# Side-chain replacements in a minibinder against a Micromonospora DUF4397 protein

The target is a DUF4397 domain-containing protein from Micromonospora.

Target sequence: MPTITVRRALDAGGLLRRIKVEIDGQVVARLKRGAVQSVDVAPGRHKVRAHLDWQSSAPVEVYLAGTETIALEAAIAERSMASTATFLRPESGLDLQVV

Starting binder sequence: DELTERGSVRAEYYRASQAIESGLPKPEDIPAHPEDEEAREEFLRLGEVAVEQILEVNRRLYRAARSPAVKRELIRVARDFLEDARELREEILQ

Every structure and every effect on binding described here is a computed prediction, not a measurement.

1. The first variant carries Glu83Arg in helix 4 of the binder, where the glutamate only grazes target Arg30. If this replacement is applied, predicted binding goes up, and the variant becomes the best design so far. The arginine rests against target Arg30, and binder Tyr14 gains a contact with target Met81. Two neighboring positive charges should repel, so charge does not explain the gain; the added packing may contribute.

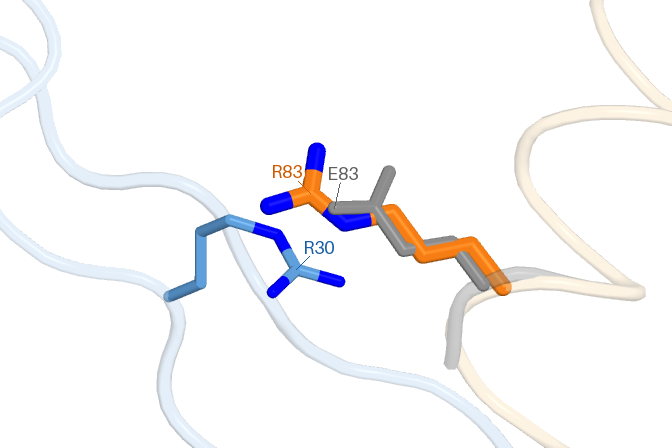
Glu83Arg beside target Arg30, with the old side chain in gray, the new one in orange and the target in blue. Each close-up shows one of several predicted models, with close polar atoms joined by dashes; the description keeps to bonds found in a majority of the models.

2. Lys26Thr shortens a binder loop residue that lies against target Leu15. The predicted effect on binding is essentially nil, and Lys26 stays. Threonine still reaches the same leucine, which suggests that this contact needs neither the length nor the charge of lysine.

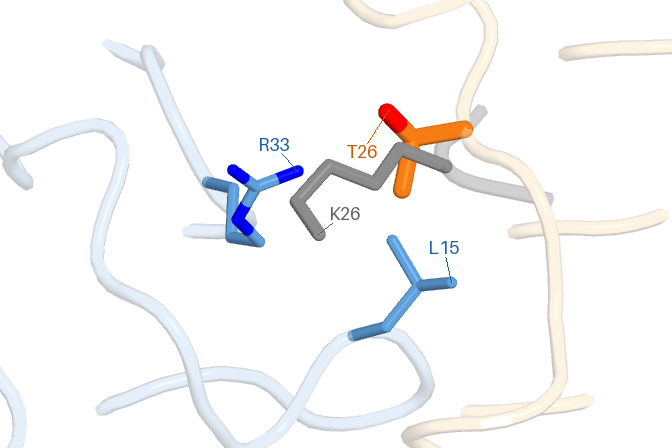
Lys26Thr with target Leu15 and Arg33.

3. Tyr14Asn in helix 1 comes with Leu88Val in helix 4. The tyrosine touches target Ser80, Met81 and Phe87, and the leucine touches target Leu16. All told, the variant is predicted to bind more weakly and is set aside. Binder Asn14 merely brushes target Gln55, while Val88 keeps the leucine's contact. The salt bridge to target Lys20 shifts from binder Asp80 to Asp84. Reduced nonpolar bulk is a plausible cause, but the cost cannot be assigned to either replacement.

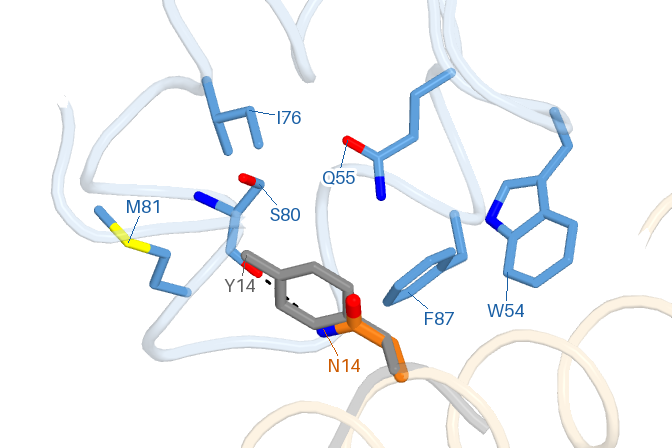
Tyr14Asn with target Gln55, Ser80, Met81 and Phe87.

4. Tyr14Thr removes the same ring from target Ser80, Met81 and Phe87, while Pro27Tyr changes a helix 2 residue resting on target Leu15. The pair probably leaves the binder holding about as tightly, by prediction, and neither is kept. Binder Thr14 only skims target Trp54 and Ser80, but Tyr27 meets target Leu15 and Lys32 and hydrogen-bonds to the backbone of target Arg33. Gains at one site may offset losses at the other, or both effects may be small.

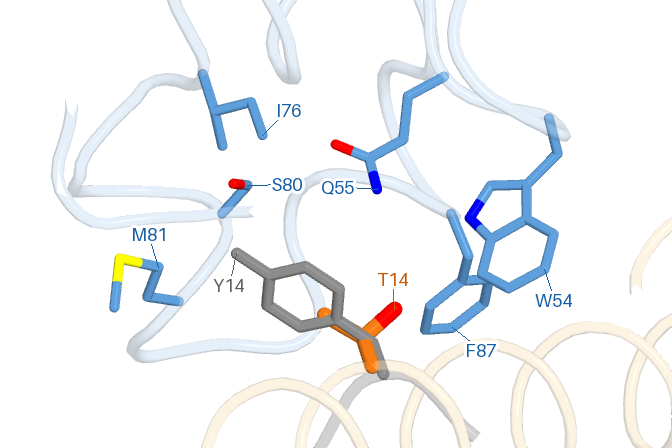
Tyr14Thr with target Trp54, Ser80, Met81 and Phe87.

5. Ala11Tyr enlarges a helix 1 residue touching target Phe87, and Arg83Lys exchanges the positive side chain next to target Arg30. Predicted affinity stays near that of the best design so far, which is unchanged. The tyrosine adds a contact with target Thr84, and the lysine sits much as the arginine does. Binder position 11 appears to have room for a ring, with no evident reward for filling it.

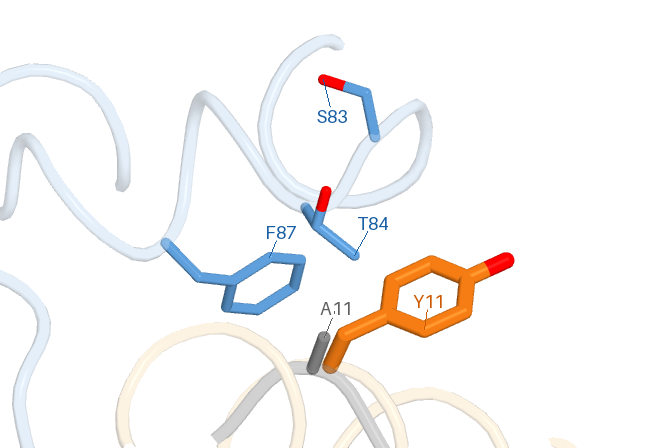
Ala11Tyr with target Ser83, Thr84 and Phe87.

6. Phe81Glu and Asp84Leu both fall in helix 4. The phenylalanine lies against target Leu16 and Arg17; the aspartate forms salt bridges with target Arg17 and Arg30 and a hydrogen bond to the backbone of target Arg18. What the pair does is sharply reduce predicted binding, and it is dropped. The binder can no longer be placed reliably on the target, so new contacts cannot be described. Putting a charge beside a leucine while depriving arginines of their acidic partner is the likely trouble, though each replacement's share is unknown.

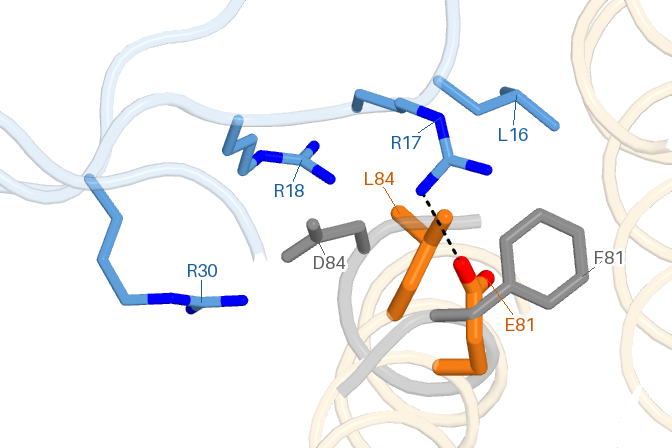
Phe81Glu and Asp84Leu with target Leu16, Arg17, Arg18 and Arg30.

7. Tyr13Ala trims a helix 1 residue that touches target Trp54, and Leu24Phe enlarges a loop residue that touches target Leu15 and Leu16. If both are applied, predicted binding falls steeply, so neither goes forward. The alanine still contacts target Trp54, while the phenylalanine finds no lasting partner. A methyl group covers far less of a tryptophan than a ring does, so the variant may weaken two nonpolar patches at once.

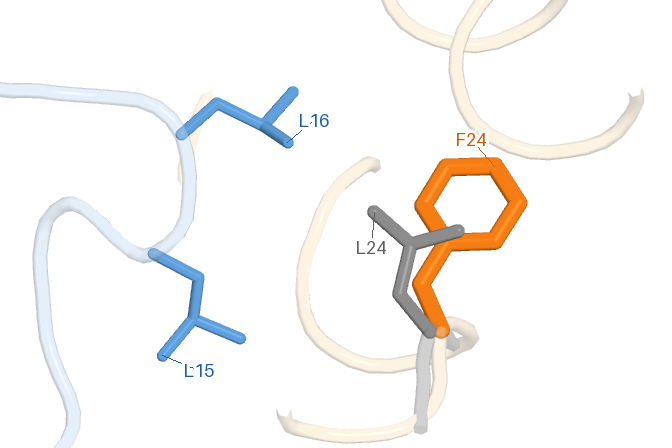
Leu24Phe with target Leu15 and Leu16.

8. Leu24Tyr alone changes that same binder leucine beside target Leu15 and Leu16. Its computed effect on binding is neutral, and Leu24 remains. The tyrosine touches only target Leu16, which loses its contact with binder Leu88. An aromatic ring is thus tolerable here, hinting that Tyr13Ala matters in variant 7, although tyrosine and phenylalanine need not behave alike.

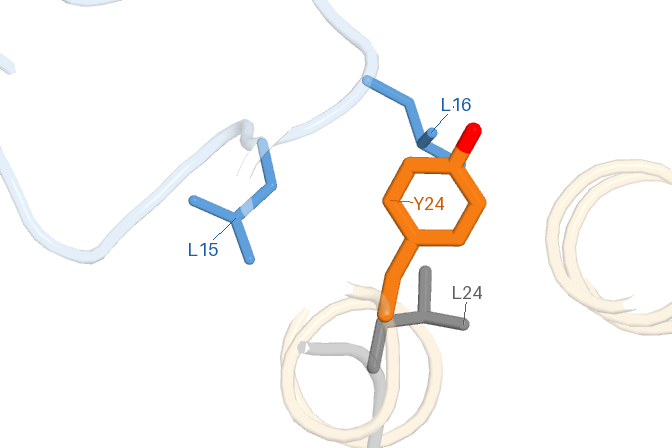
Leu24Tyr with target Leu15 and Leu16.

9. Tyr14Phe takes the hydroxyl off the ring facing target Ser80, Met81 and Phe87, and Val77His alters a helix 4 residue lying against target Asp53 and Trp54. Overall, the variant is expected to bind more weakly and is not kept. Both new residues retain the old partners, and the phenylalanine also reaches target Trp54, but binder Asp80 loses its salt bridge to target Lys20. A polar histidine may suit this spot less well than valine, though the pairing leaves that unproven.

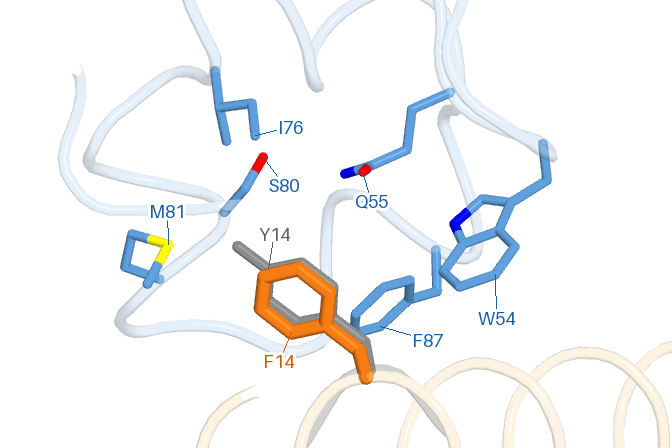
Tyr14Phe with target Trp54, Ser80, Met81 and Phe87.

10. Ala11Ile puts a branched side chain where the binder's alanine meets target Phe87. It probably leaves modelled binding just as tight, and Ala11 stays. Like tyrosine in variant 5, isoleucine touches both Thr84 and Phe87 of the target. Extra bulk here seems to be accommodated without being useful.

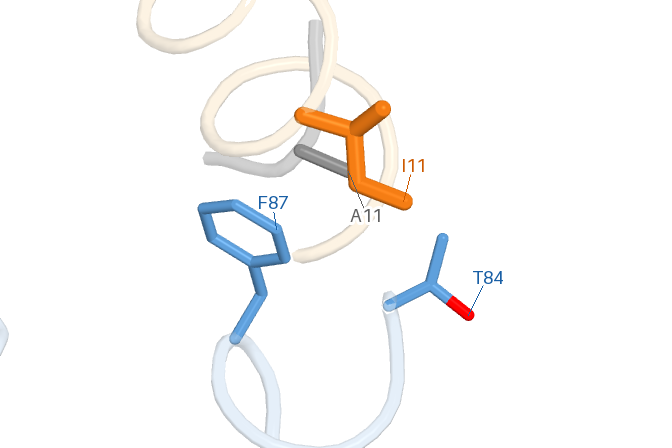
Ala11Ile with target Thr84 and Phe87.

11. Val77Arg introduces a positive charge where the binder's valine touches target Asp53 and Trp54. Predicted affinity is diminished relative to the best design so far, so valine is retained. The arginine keeps both neighbors and forms a salt bridge with target Asp53, while binder Glu21 loses its packing against target Leu15. The bridge may not repay the cost of drawing a flexible, charged group out of water and placing it beside a tryptophan.

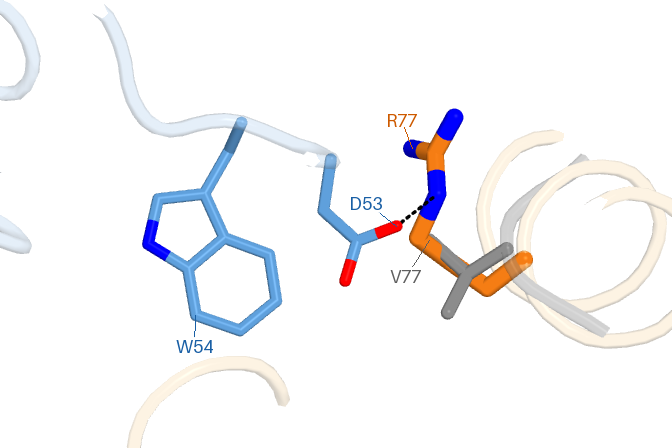
Val77Arg with target Asp53 and Trp54.

12. Lys26Gly removes the loop side chain touching target Leu15, and Val77Tyr replaces the valine at target Asp53 and Trp54. What the pair does, basically, is leave predicted binding as it was, and neither is adopted. The glycine has no stable contact, the tyrosine keeps the valine's partners, and binder Tyr14 gains a contact with target Trp54. The binder's Lys26 side chain looks dispensable, and size alone seems not to be the obstacle at position 77.

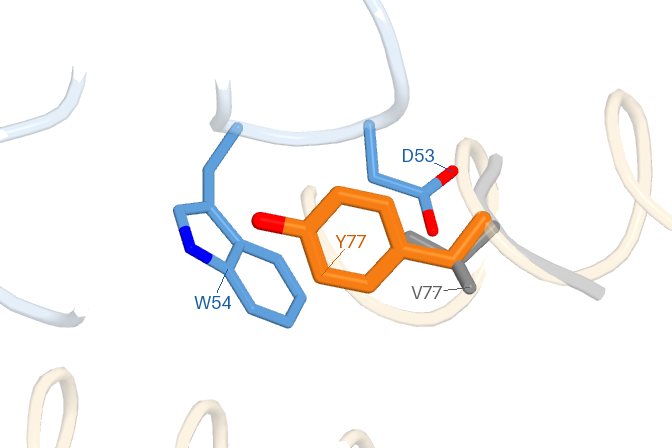
Val77Tyr with target Asp53 and Trp54.

13. Glu21Leu in helix 1 is paired with Val77Tyr, again at target Asp53 and Trp54. The glutamate lies along target Gly14, Leu15 and Leu16, hydrogen-bonding to the backbone of the first two. If both replacements are made, predicted binding goes down, and the variant is set aside. The leucine touches only target Leu16, while the tyrosine keeps the valine's contacts. Since Val77Tyr is tolerated in variant 12, suspicion falls on Glu21Leu, perhaps because it loosens the hold on this target loop with too little in return.

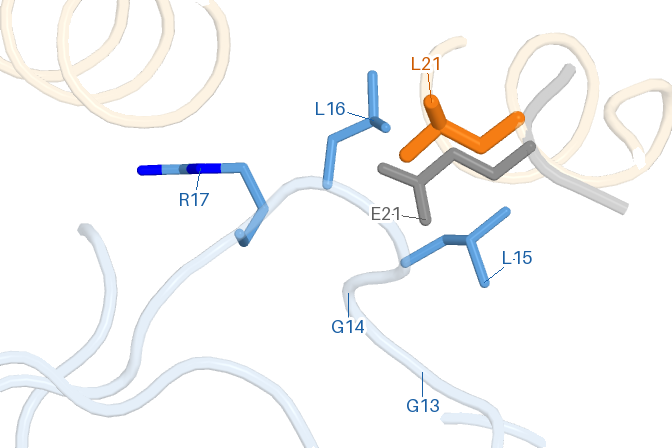
Glu21Leu with the target stretch from Gly13 to Arg17.

14. Glu21Tyr replaces the same backbone-bonding glutamate, and Phe81Trp enlarges the ring against target Leu16 and Arg17. The predicted effect on binding is about nil, and neither is carried forward. The tyrosine touches only target Gly14, while the tryptophan keeps the phenylalanine's partners. Binder Tyr13 and Glu73 gain hydrogen bonds to target Asp53 and Trp54 respectively, and binder Glu28 loses its salt bridge to target Arg33. The backbone bonds at binder position 21 can apparently be spared here, possibly because other contacts compensate.

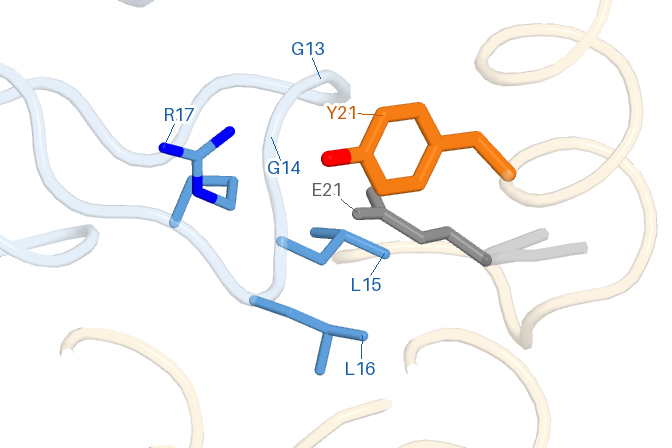
Glu21Tyr with the target stretch from Gly13 to Arg17.

15. Val77Leu lengthens the side chain at target Asp53 and Trp54, and Arg83Glu returns the residue resting on target Arg30 to its starting identity. All told, the variant is predicted to bind much the same, so Val77 and Arg83 stay. The leucine keeps the valine's contacts, the glutamate scarcely reaches target Arg30, and binder Asp80 loses its bridge to target Lys20. The contacts do not explain why undoing variant 1 costs so little; leucine may compensate, but it is not tested alone.

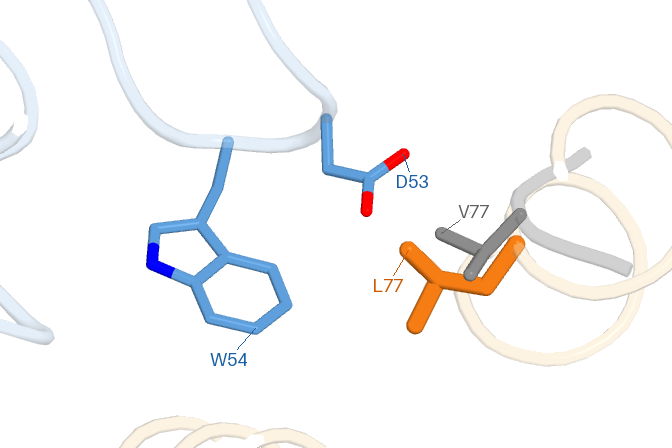
Val77Leu with target Asp53 and Trp54.

16. Tyr14Trp enlarges the ring at target Ser80, Met81 and Phe87, and Glu21Gln neutralizes the residue bonded to the backbone of target Gly14 and Leu15. Together they are expected to leave the binder holding more tightly, and this becomes the best design so far. The tryptophan reaches target Leu52, Trp54, Ile76 and Phe87 and hydrogen-bonds to the backbone of target Ser80. The glutamine bonds to the backbone of target Leu15 and Leu16. An indole offers broad nonpolar surface plus a hydrogen-bond donor, and an amide can both donate to and accept from backbone; either or both could underlie the gain.

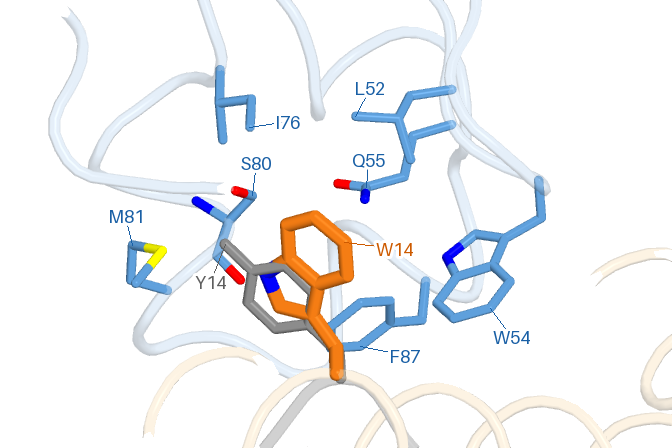
Tyr14Trp with target Leu52, Trp54, Ile76, Ser80 and Phe87.

17. Pro27Tyr now appears alone, replacing a binder proline that makes only glancing contact with target Leu15 and Arg33. Predicted affinity is about level with the best design so far, and the proline stays. The tyrosine lies against target Leu15, Lys32 and Arg33 and hydrogen-bonds to the backbone of the last. These added contacts do not account for the flat result; losing proline's rigidity may offset them.

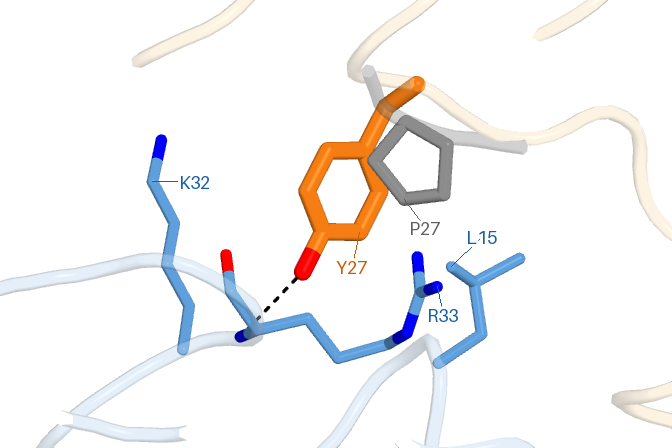
Pro27Tyr with target Leu15, Lys32 and Arg33.

18. Arg10Val in helix 1 comes with Pro31Leu in helix 2. The arginine touches target Trp54 and Phe87 and hydrogen-bonds to the latter's backbone; the proline has no consistent target partner. What the pair does is boost predicted binding, and both are kept. The valine touches both aromatic residues without the hydrogen bond, and the leucine just brushes target Lys32. Target Trp54 gains packing from binder Val9 and a hydrogen bond from binder Glu73 but loses contact with binder Trp14, and binder Glu91 loses its bridge to target Arg18. A compact nonpolar residue may suit the aromatic patch better, although neither replacement is isolated.

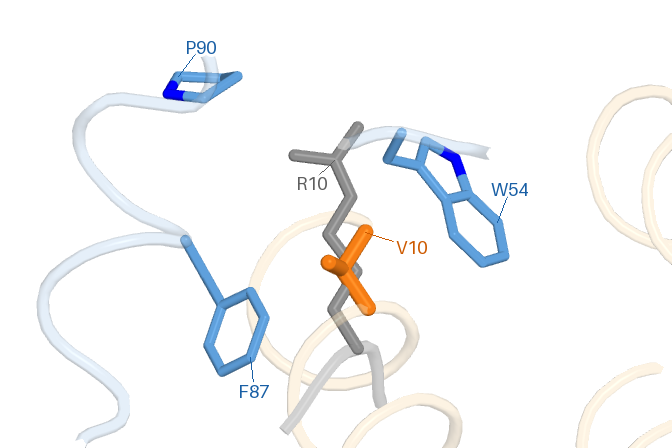
Arg10Val with target Trp54, Phe87 and Pro90.

The best design overall is variant 18, which carries Arg10Val, Tyr14Trp, Glu21Gln, Pro31Leu and Glu83Arg. Its predicted binding is far better than that of the starting design, and its interface is modelled with confidence.

Final binder sequence: DELTERGSVVAEYWRASQAIQSGLPKPEDILAHPEDEEAREEFLRLGEVAVEQILEVNRRLYRAARSPAVKRELIRVARDFLRDARELREEILQ

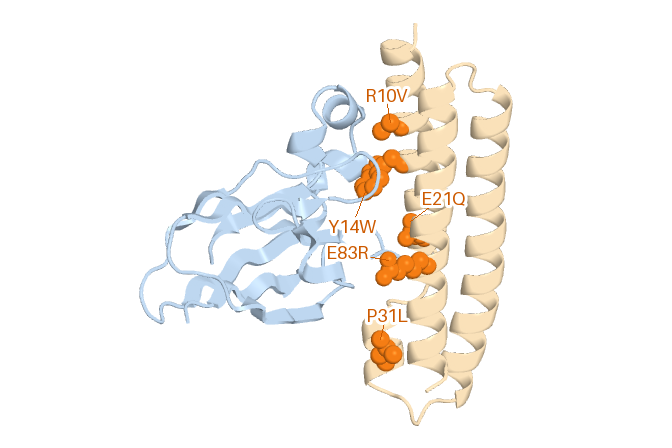
The whole final complex, with the target in pale blue, the binder in pale orange and the side chains that differ from the start as orange spheres.

The predictions favor nonpolar cover for the target surface around Trp54 and Phe87. Binder helix 1 supplies it through Val9, Val10, Ala11, Tyr13 and Trp14, with the tryptophan extending to target Leu52 and Ile76. Binder Leu74 and Val77 meet target Trp54 from helix 4. At position 77, valine serves, and leucine and tyrosine are tolerated in paired variants.

Along the target loop from Gly14 to Leu16, the favored arrangement is a backbone hydrogen-bonding partner at binder position 21, glutamine in the best design, with binder Leu24, Phe81 and Leu88 gathered around target Leu16. The target's basic residues are met by binder acids: Asp84 pairs with target Arg17 and Arg30, Glu87 with target Arg18 and Arg30, Asp80 with target Lys20, Glu91 with target Lys32, and Glu28 with target Arg33. Binder Arg83 is the exception, favored over glutamate when changed alone despite its positive neighbor.

The predictions weigh most heavily against giving up binder Phe81 and Asp84 together for residues of opposite character, and against combining Tyr13Ala with Leu24Phe. They also disfavor arginine at position 77 and, on paired evidence only, Val77His, Glu21Leu and Tyr14Asn with Leu88Val. Larger side chains at binder positions 11 and 27 add contacts without improving predicted binding, so a new contact alone is a poor reason to keep a replacement.